# Substitutions in a minibinder against a bacterial DNA polymerase beta domain

The target was a DNA polymerase beta domain protein region from bacteria.

Target sequence: MTSADVIDAIGKRLARAAPPNSRVVLFGSHARGTADPSSDYDVLVIEPNVASPIRESVRLRDALDELDVPIDVVVIDEAKAARRGVVSGTMVEQALREGRLLAST

Starting binder sequence: MNTEEELEDFKRMFRNRALWIKSQGFSRRRYERRVAKLAAKLMTLADNEEQAEQLERAIREIVKEV

All structures and binding outcomes described here were computed by a predictive model rather than measured.

## Round 1: Glu6→Gln and Arg34→Leu

Together, Glu6→Gln and Arg34→Leu pushed predicted binding downward, so the starting design remained the baseline. In the binder's first helix, Gln6 preserved the glutamate's hydrogen bond to target Ser52 and its contact with target Arg55. In the second helix, Arg34 had hydrogen-bonded to the backbone of target Ser38 and formed a salt bridge with target Asp40, whereas the nonpolar Leu34 found no lasting partner. Position 34 was thus the likelier cause, although binder Asp47 also lost its salt bridge to target Lys80.

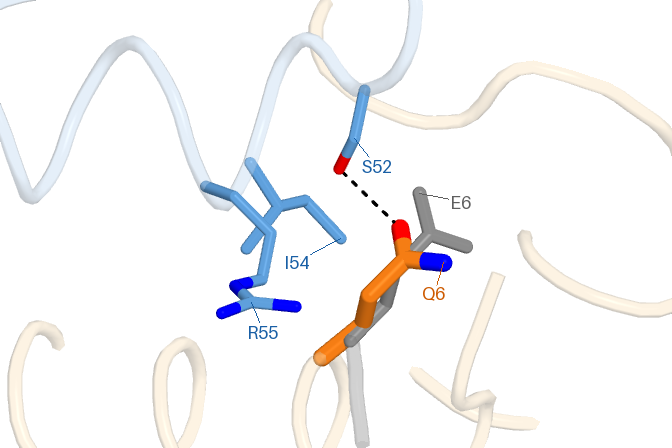
Glu6→Gln, with the old side chain in gray, the new one in orange, and target Ser52, Ile54 and Arg55 in blue. Each close-up shows one of several predicted models, with close polar atoms joined by dashes; the discussion ignores those that don't recur across predictions.

## Round 2: Gln24→Lys and Glu56→Arg

Swapping in Gln24→Lys and Glu56→Arg left a weaker predicted binder, and neither was kept. These positions, in the first and third helices, made no stable contact with the target before or after. Elsewhere, binder Phe26 left target Ser38, while binder Phe10 and Leu38 gained contacts. These shifts did not clearly explain the decline.

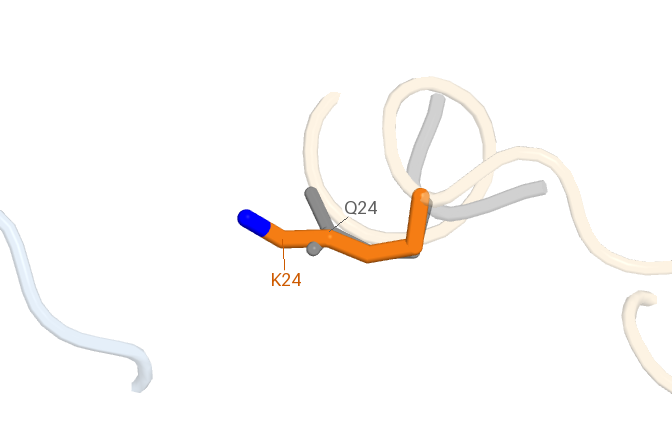
Gln24→Lys, with no target residue near enough to be drawn.

## Round 3: Glu6→Leu and Arg34→His

The variant with Glu6→Leu and Arg34→His was predicted to bind far less strongly and was dropped. Leu6 gave up the hydrogen bond to target Ser52 and only grazed target Ile54. The shorter His34 kept none of the arginine's hold on target Ser38 and Asp40, and binder Glu5 lost its salt bridge to target Arg55. Loosening both helices at once may explain why the drop exceeded that of round 1.

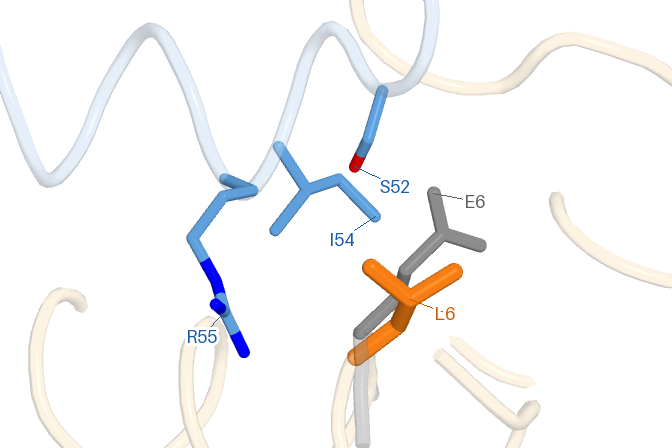
Glu6→Leu beside target Ser52, Ile54 and Arg55.

## Round 4: Leu38→Val

The Leu38→Val substitution enhanced predicted affinity and entered the baseline. In the second helix, leucine had only brushed target Asp72, whereas valine settled against it. Binder Met1 also gained contact with target Ser52, while binder Phe26 left target Ser38. As the only change, valine earned the credit, perhaps because its compact, branched side chain fitted this spot more closely.

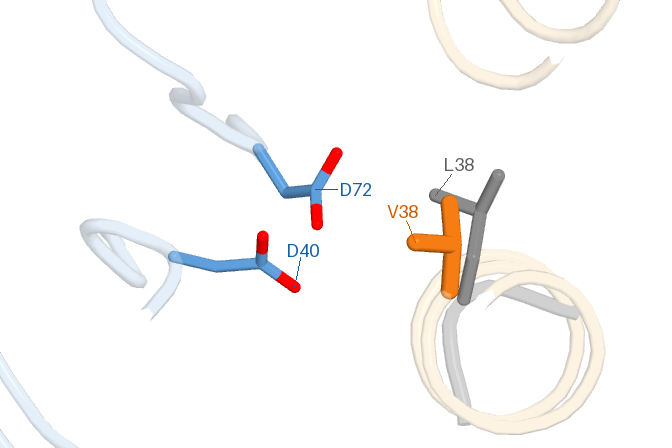
Leu38→Val beside target Asp40 and Asp72.

## Round 5: Glu6→Tyr and Val38→Arg

Glu6→Tyr with Val38→Arg pushed predicted binding sharply downward, and the baseline stood. Glu6 had hydrogen-bonded to target Ser52, and Val38 had rested against target Asp72. The variant could not be placed reliably on the target, so its contacts were unknown. Arginine might seem a natural partner for aspartate, but its bulk may not have fitted, and the tyrosine could also have been responsible.

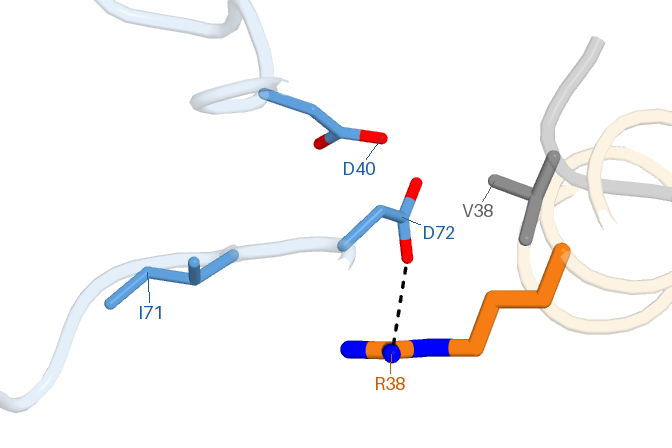
Val38→Arg with target Asp40, Ile71 and Asp72.

## Round 6: Trp20→Tyr

Swapping in Trp20→Tyr left predicted binding about the same, and tryptophan stayed. Either ring, projecting from the first helix, lay against target Pro70, suggesting that a smaller aromatic face was enough to cover the proline. Binder Arg34 lost its salt bridge to target Asp40 at no evident cost, so that bridge alone was unlikely to explain rounds 1 and 3.

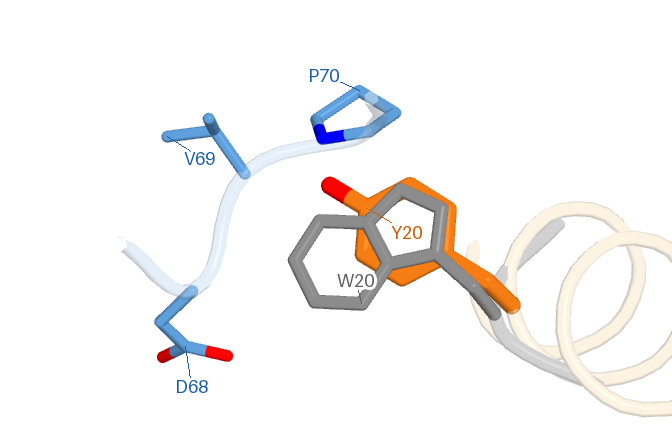
Trp20→Tyr near target Asp68, Val69 and Pro70.

## Round 7: Lys41→Glu and Ala46→Leu

The variant with Lys41→Glu and Ala46→Leu was expected to bind far less strongly and was discarded. Lys41, in the second helix, had formed salt bridges with target Asp40, Asp42 and Asp72. Ala46, in the following loop, had hydrogen-bonded through its backbone to target Lys80. No trustworthy arrangement of the new complex emerged. Repulsion between glutamate and the aspartate cluster was a plausible cause, though the leucine's effect was not separated.

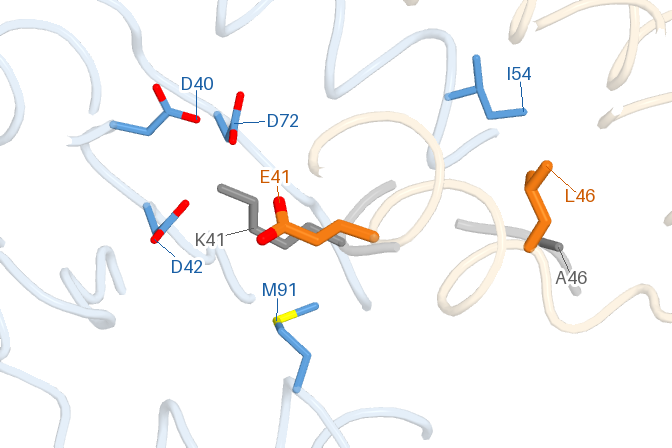
Lys41→Glu and Ala46→Leu with target Asp40, Asp42, Ile54, Asp72 and Met91.

## Round 8: Asp9→Leu and Lys37→Arg

The Asp9→Leu and Lys37→Arg substitutions enhanced computed affinity, and both joined the baseline. In the first helix, Asp9 had formed a salt bridge with target Arg55, while Leu9 instead nestled against target Arg55 and Val58. Position 37, in the second helix, had no persistent contact with either side chain. The gain plausibly came from leucine covering nonpolar surface, which both valine and the stem of arginine offer, but it was not tested alone.

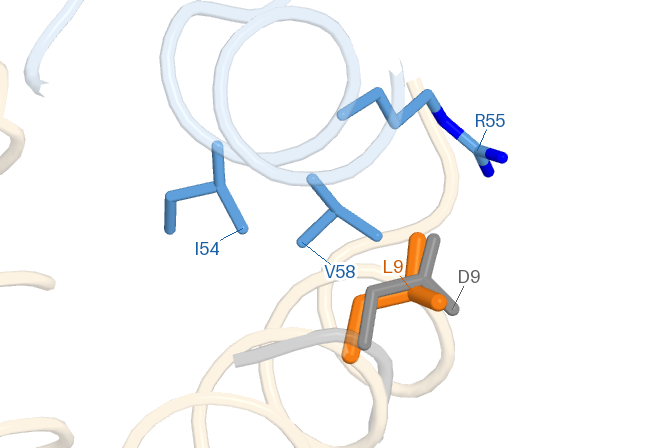
Asp9→Leu beside target Ile54, Arg55 and Val58.

## Round 9: Asn2→Phe and Asn16→Arg

Asn2→Phe and Asn16→Arg pushed modelled binding upward, and both were carried forward. Neither asparagine had engaged the target steadily. Phe2, in the binder's opening loop, now leaned on target Ile54, a hydrophobic partner that binder Leu55 relinquished. Arg16, in the first helix, formed a salt bridge with target Asp65 but sat near the like charge of target Arg61. Binder Arg37 also gained a salt bridge to target Asp40. Either substitution could have contributed.

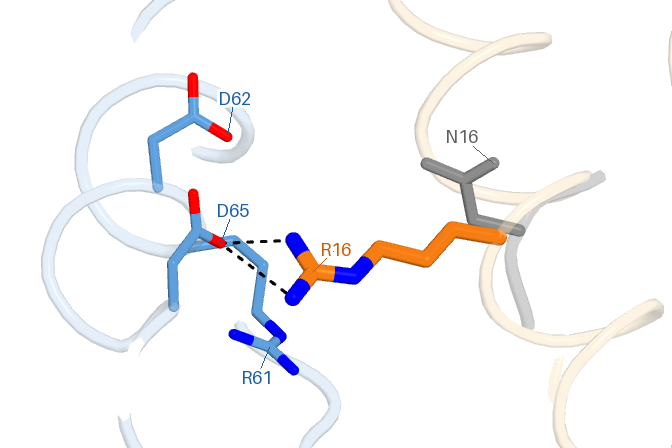
Asn16→Arg with target Arg61, Asp62 and Asp65.

## Round 10: Met13→Leu and Arg30→Glu

Introducing Met13→Leu and Arg30→Glu left a roughly equal predicted binder, so the baseline held. In the first helix, Met13 had touched target Ser57 and Val58, while Leu13 touched target Val58 and Arg61. In the second helix, Glu30 gave up the arginine's hydrogen bond to target Ser38, and binder Arg34 again lost its bridge to target Asp40. Those polar contacts appeared dispensable, unless the leucine compensated for them.

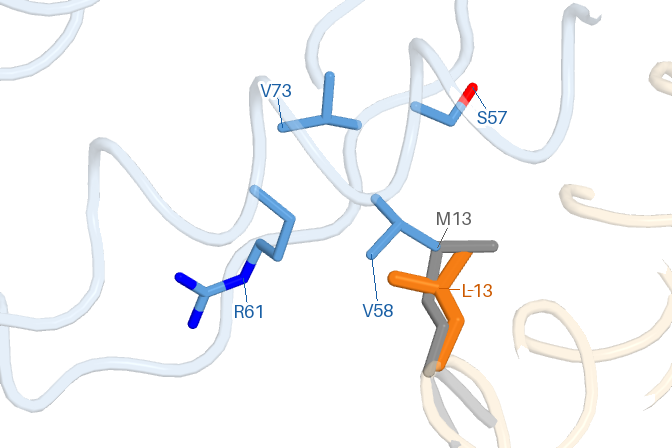
Met13→Leu among target Ser57, Val58, Arg61 and Val73.

## Round 11: Phe2→Asn and Arg34→Trp

The variant with Phe2→Asn and Arg34→Trp was predicted to bind much less strongly and was not kept. Asn2 abandoned target Ile54 and only skimmed target Arg55. Trp34 lay against target Ser38, Asp40 and Pro70 and hydrogen-bonded to that aspartate, but lacked the arginine's charge and its hydrogen bonds to the serine.

Along the first helix, binder Leu9, Phe10 and Arg12 lost their respective contacts with target Val58, Ile54 and Asp62. New contacts from binder Leu45, Asp47 and Leu55 apparently could not offset this loosening, which either substitution might have caused.

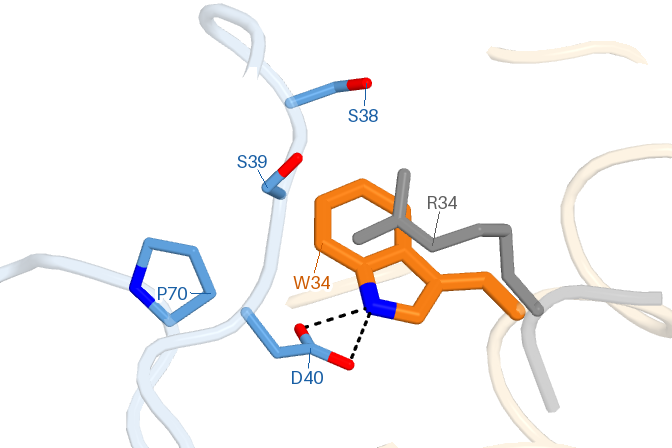
Arg34→Trp with target Ser38, Ser39, Asp40 and Pro70.

## Round 12: Trp20→Tyr

The Trp20→Tyr substitution, repeated on the newer baseline, was about neutral for predicted affinity and was not adopted. Tyrosine again took over the tryptophan's contact with target Pro70. Binder Arg34 and Arg37 lost their salt bridges to target Asp40, and Arg34 also lost its bond to the backbone of target Ser38, suggesting that these particular links were not essential.

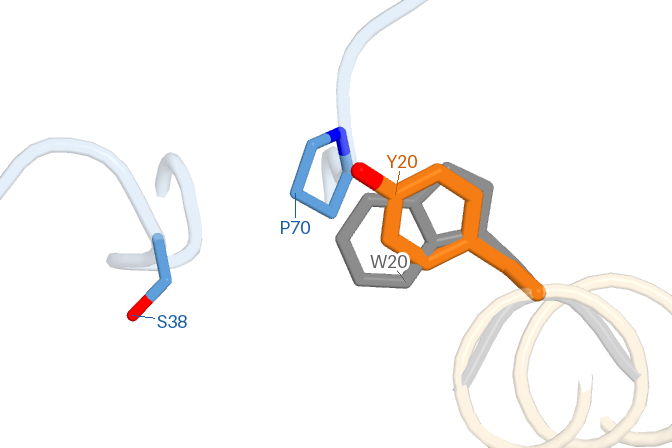
Trp20→Tyr near target Ser38 and Pro70.

## Round 13: Arg16→Glu and Lys41→Met

Arg16→Glu with Lys41→Met basically moved predicted binding nowhere, leaving the baseline unchanged. Glu16 traded the salt bridge with target Asp65 for one with target Arg61, while approaching the like charge of target Asp62. Met41 lost the lysine's salt bridges but fitted against target Phe27, Asp42, Asp72, Val74 and Met91. Broader packing may have replaced the lost attraction, without the repulsion suspected for glutamate in round 7.

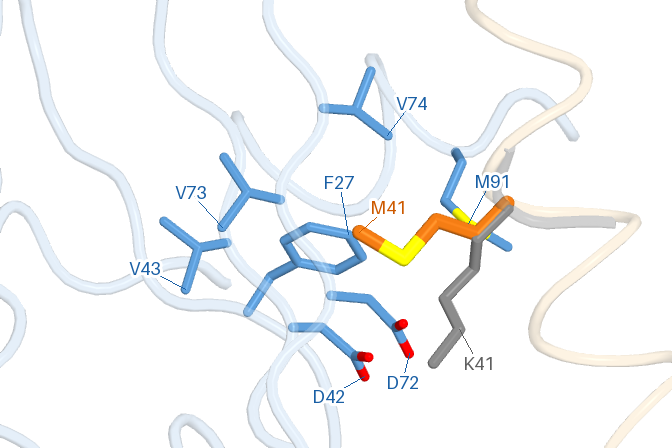
Lys41→Met amid target Phe27, Asp42, Asp72, Val74 and Met91.

## Round 14: Arg37→Lys and Ile62→Val

Swapping in Arg37→Lys and Ile62→Val left expected binding about level, and neither was retained. Lys37 lacked the arginine's salt bridge to target Asp40, and position 62, in the third helix, had no lasting target contact either way. That lysine could return so cheaply pointed toward Leu9 as the likelier source of the gain in round 8.

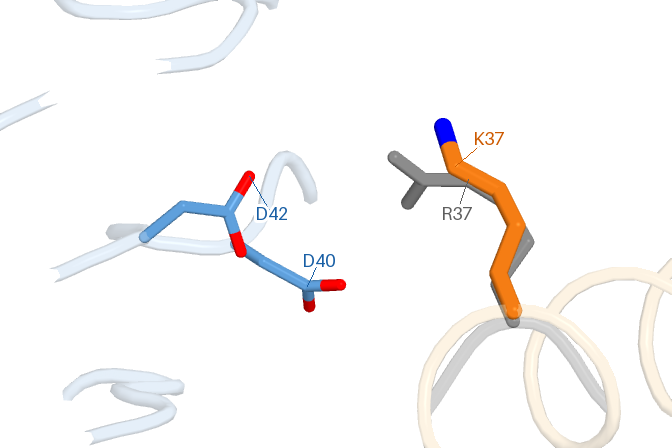
Arg37→Lys near target Asp40 and Asp42.

## Round 15: Phe2→Gln and Glu5→Lys

The variant with Phe2→Gln and Glu5→Lys was computed to bind less strongly, so the baseline stayed. Gln2 exchanged the ring's contact with target Ile54 for a hydrogen bond to target Arg55. In the first helix, Lys5 still touched that arginine but could not reproduce the glutamate's salt bridge. Binder Arg37 and Asp47 also lost their bridges to target Asp40 and Lys80, respectively. Lost hydrophobic cover, the charge reversal, or both could explain the decline.

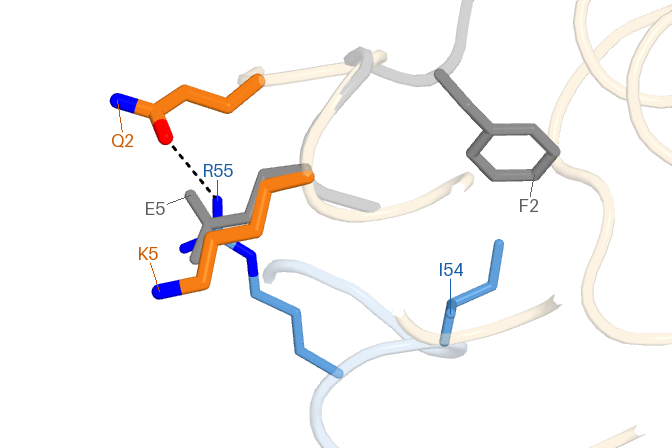
Glu5→Lys and Phe2→Gln beside target Ile54 and Arg55.

## Round 16: Leu7→Ile and Met13→Leu

The Leu7→Ile and Met13→Leu substitutions were roughly neutral for modelled affinity and were not carried forward. Position 7, in the first helix, engaged the target steadily in neither form. Leu13 again kept the methionine's contact with target Val58 while exchanging target Ser57 for Arg61, so either hydrophobic side chain seemed adequate.

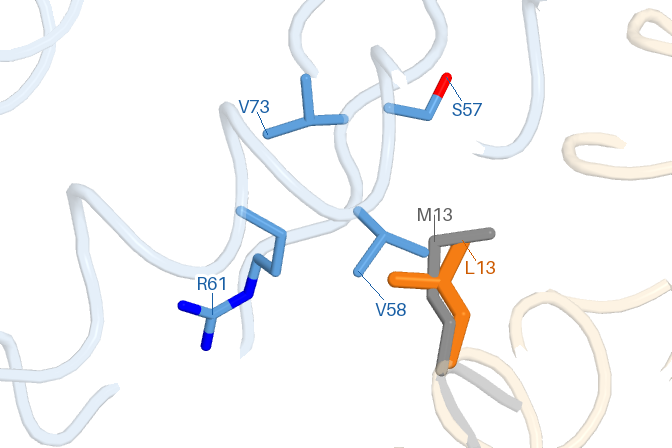
Met13→Leu with target Ser57, Val58, Arg61 and Val73.

## Round 17: Arg16→Asp

Arg16→Asp pushed predicted binding neither clearly up nor down, and arginine remained. Aspartate paired with target Arg61 in place of the arginine's bridge to target Asp65. Binder Met13 and Arg17 also met target Arg61, the latter bringing like charges together. Because this target patch carried both charges, either sign may have brought a similar mix of attraction and repulsion.

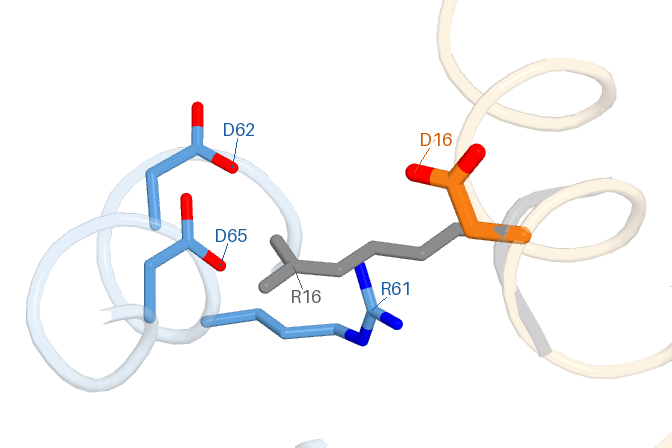
Arg16→Asp beside target Arg61, Asp62 and Asp65.

## Round 18: Arg16→Gly and Arg37→Gln

Swapping in Arg16→Gly and Arg37→Gln left a predicted binder about as good as the baseline, which was retained. The arginines' respective salt bridges to target Asp65 and Asp40 disappeared, and neither replacement found a stable partner. Both bridges therefore seemed to add little overall, making Phe2 the more probable contributor in round 9.

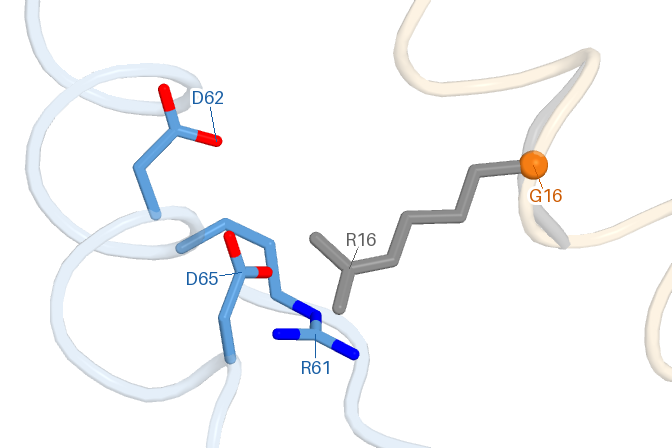
Arg16→Gly near target Arg61, Asp62 and Asp65.

## The final design

The best design was the baseline reached in round 9, carrying Asn2→Phe, Asp9→Leu, Asn16→Arg, Lys37→Arg and Leu38→Val. It was predicted to bind far better than the starting design, and its interface was modelled with confidence.

Final binder sequence: MFTEEELELFKRMFRRRALWIKSQGFSRRRYERRVARVAAKLMTLADNEEQAEQLERAIREIVKEV

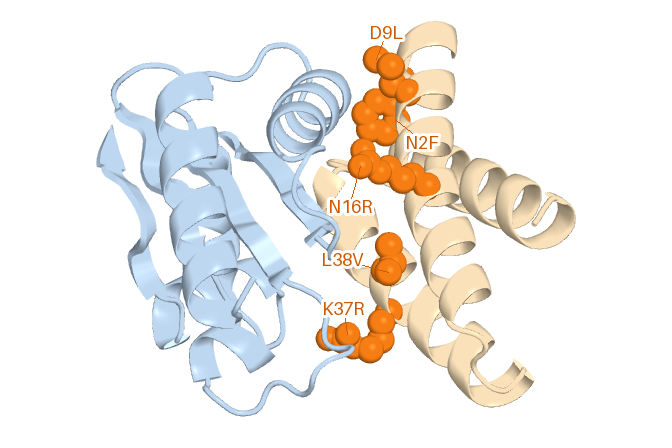
The whole final complex, with the target in pale blue, the binder in pale orange, and side chains that differ from the start as orange spheres.

## What this target wants from a binder

The predictions favored hydrophobic cover for the target helix bearing Ile54, Arg55 and Val58. That meant phenylalanine at binder position 2 and leucine at 9, both inferred from paired substitutions, with methionine or leucine at 13. Alongside these, the best design kept binder Glu5 and Glu6 as polar partners for target Arg55 and Ser52. Binder Arg17 and residues 44 to 47 also contacted the target, but their importance was never isolated.

Facing the target's aspartates, the predictions favored a compact valine at binder position 38, the only gain traced to a single substitution. They also supported keeping arginine at 34, since every variant that replaced it fared worse, though always with a second change. Position 41 accepted lysine or methionine, and position 20 accepted tryptophan or tyrosine against target Pro70. Binder positions 16, 30 and 37 appeared tolerant, despite their polar contacts.

On the evidence of paired changes, the predictions argued against an acid at binder position 41, a long charged side chain at 38, a polar one at 2, a positive charge at 5, and replacing Glu6 or Arg34.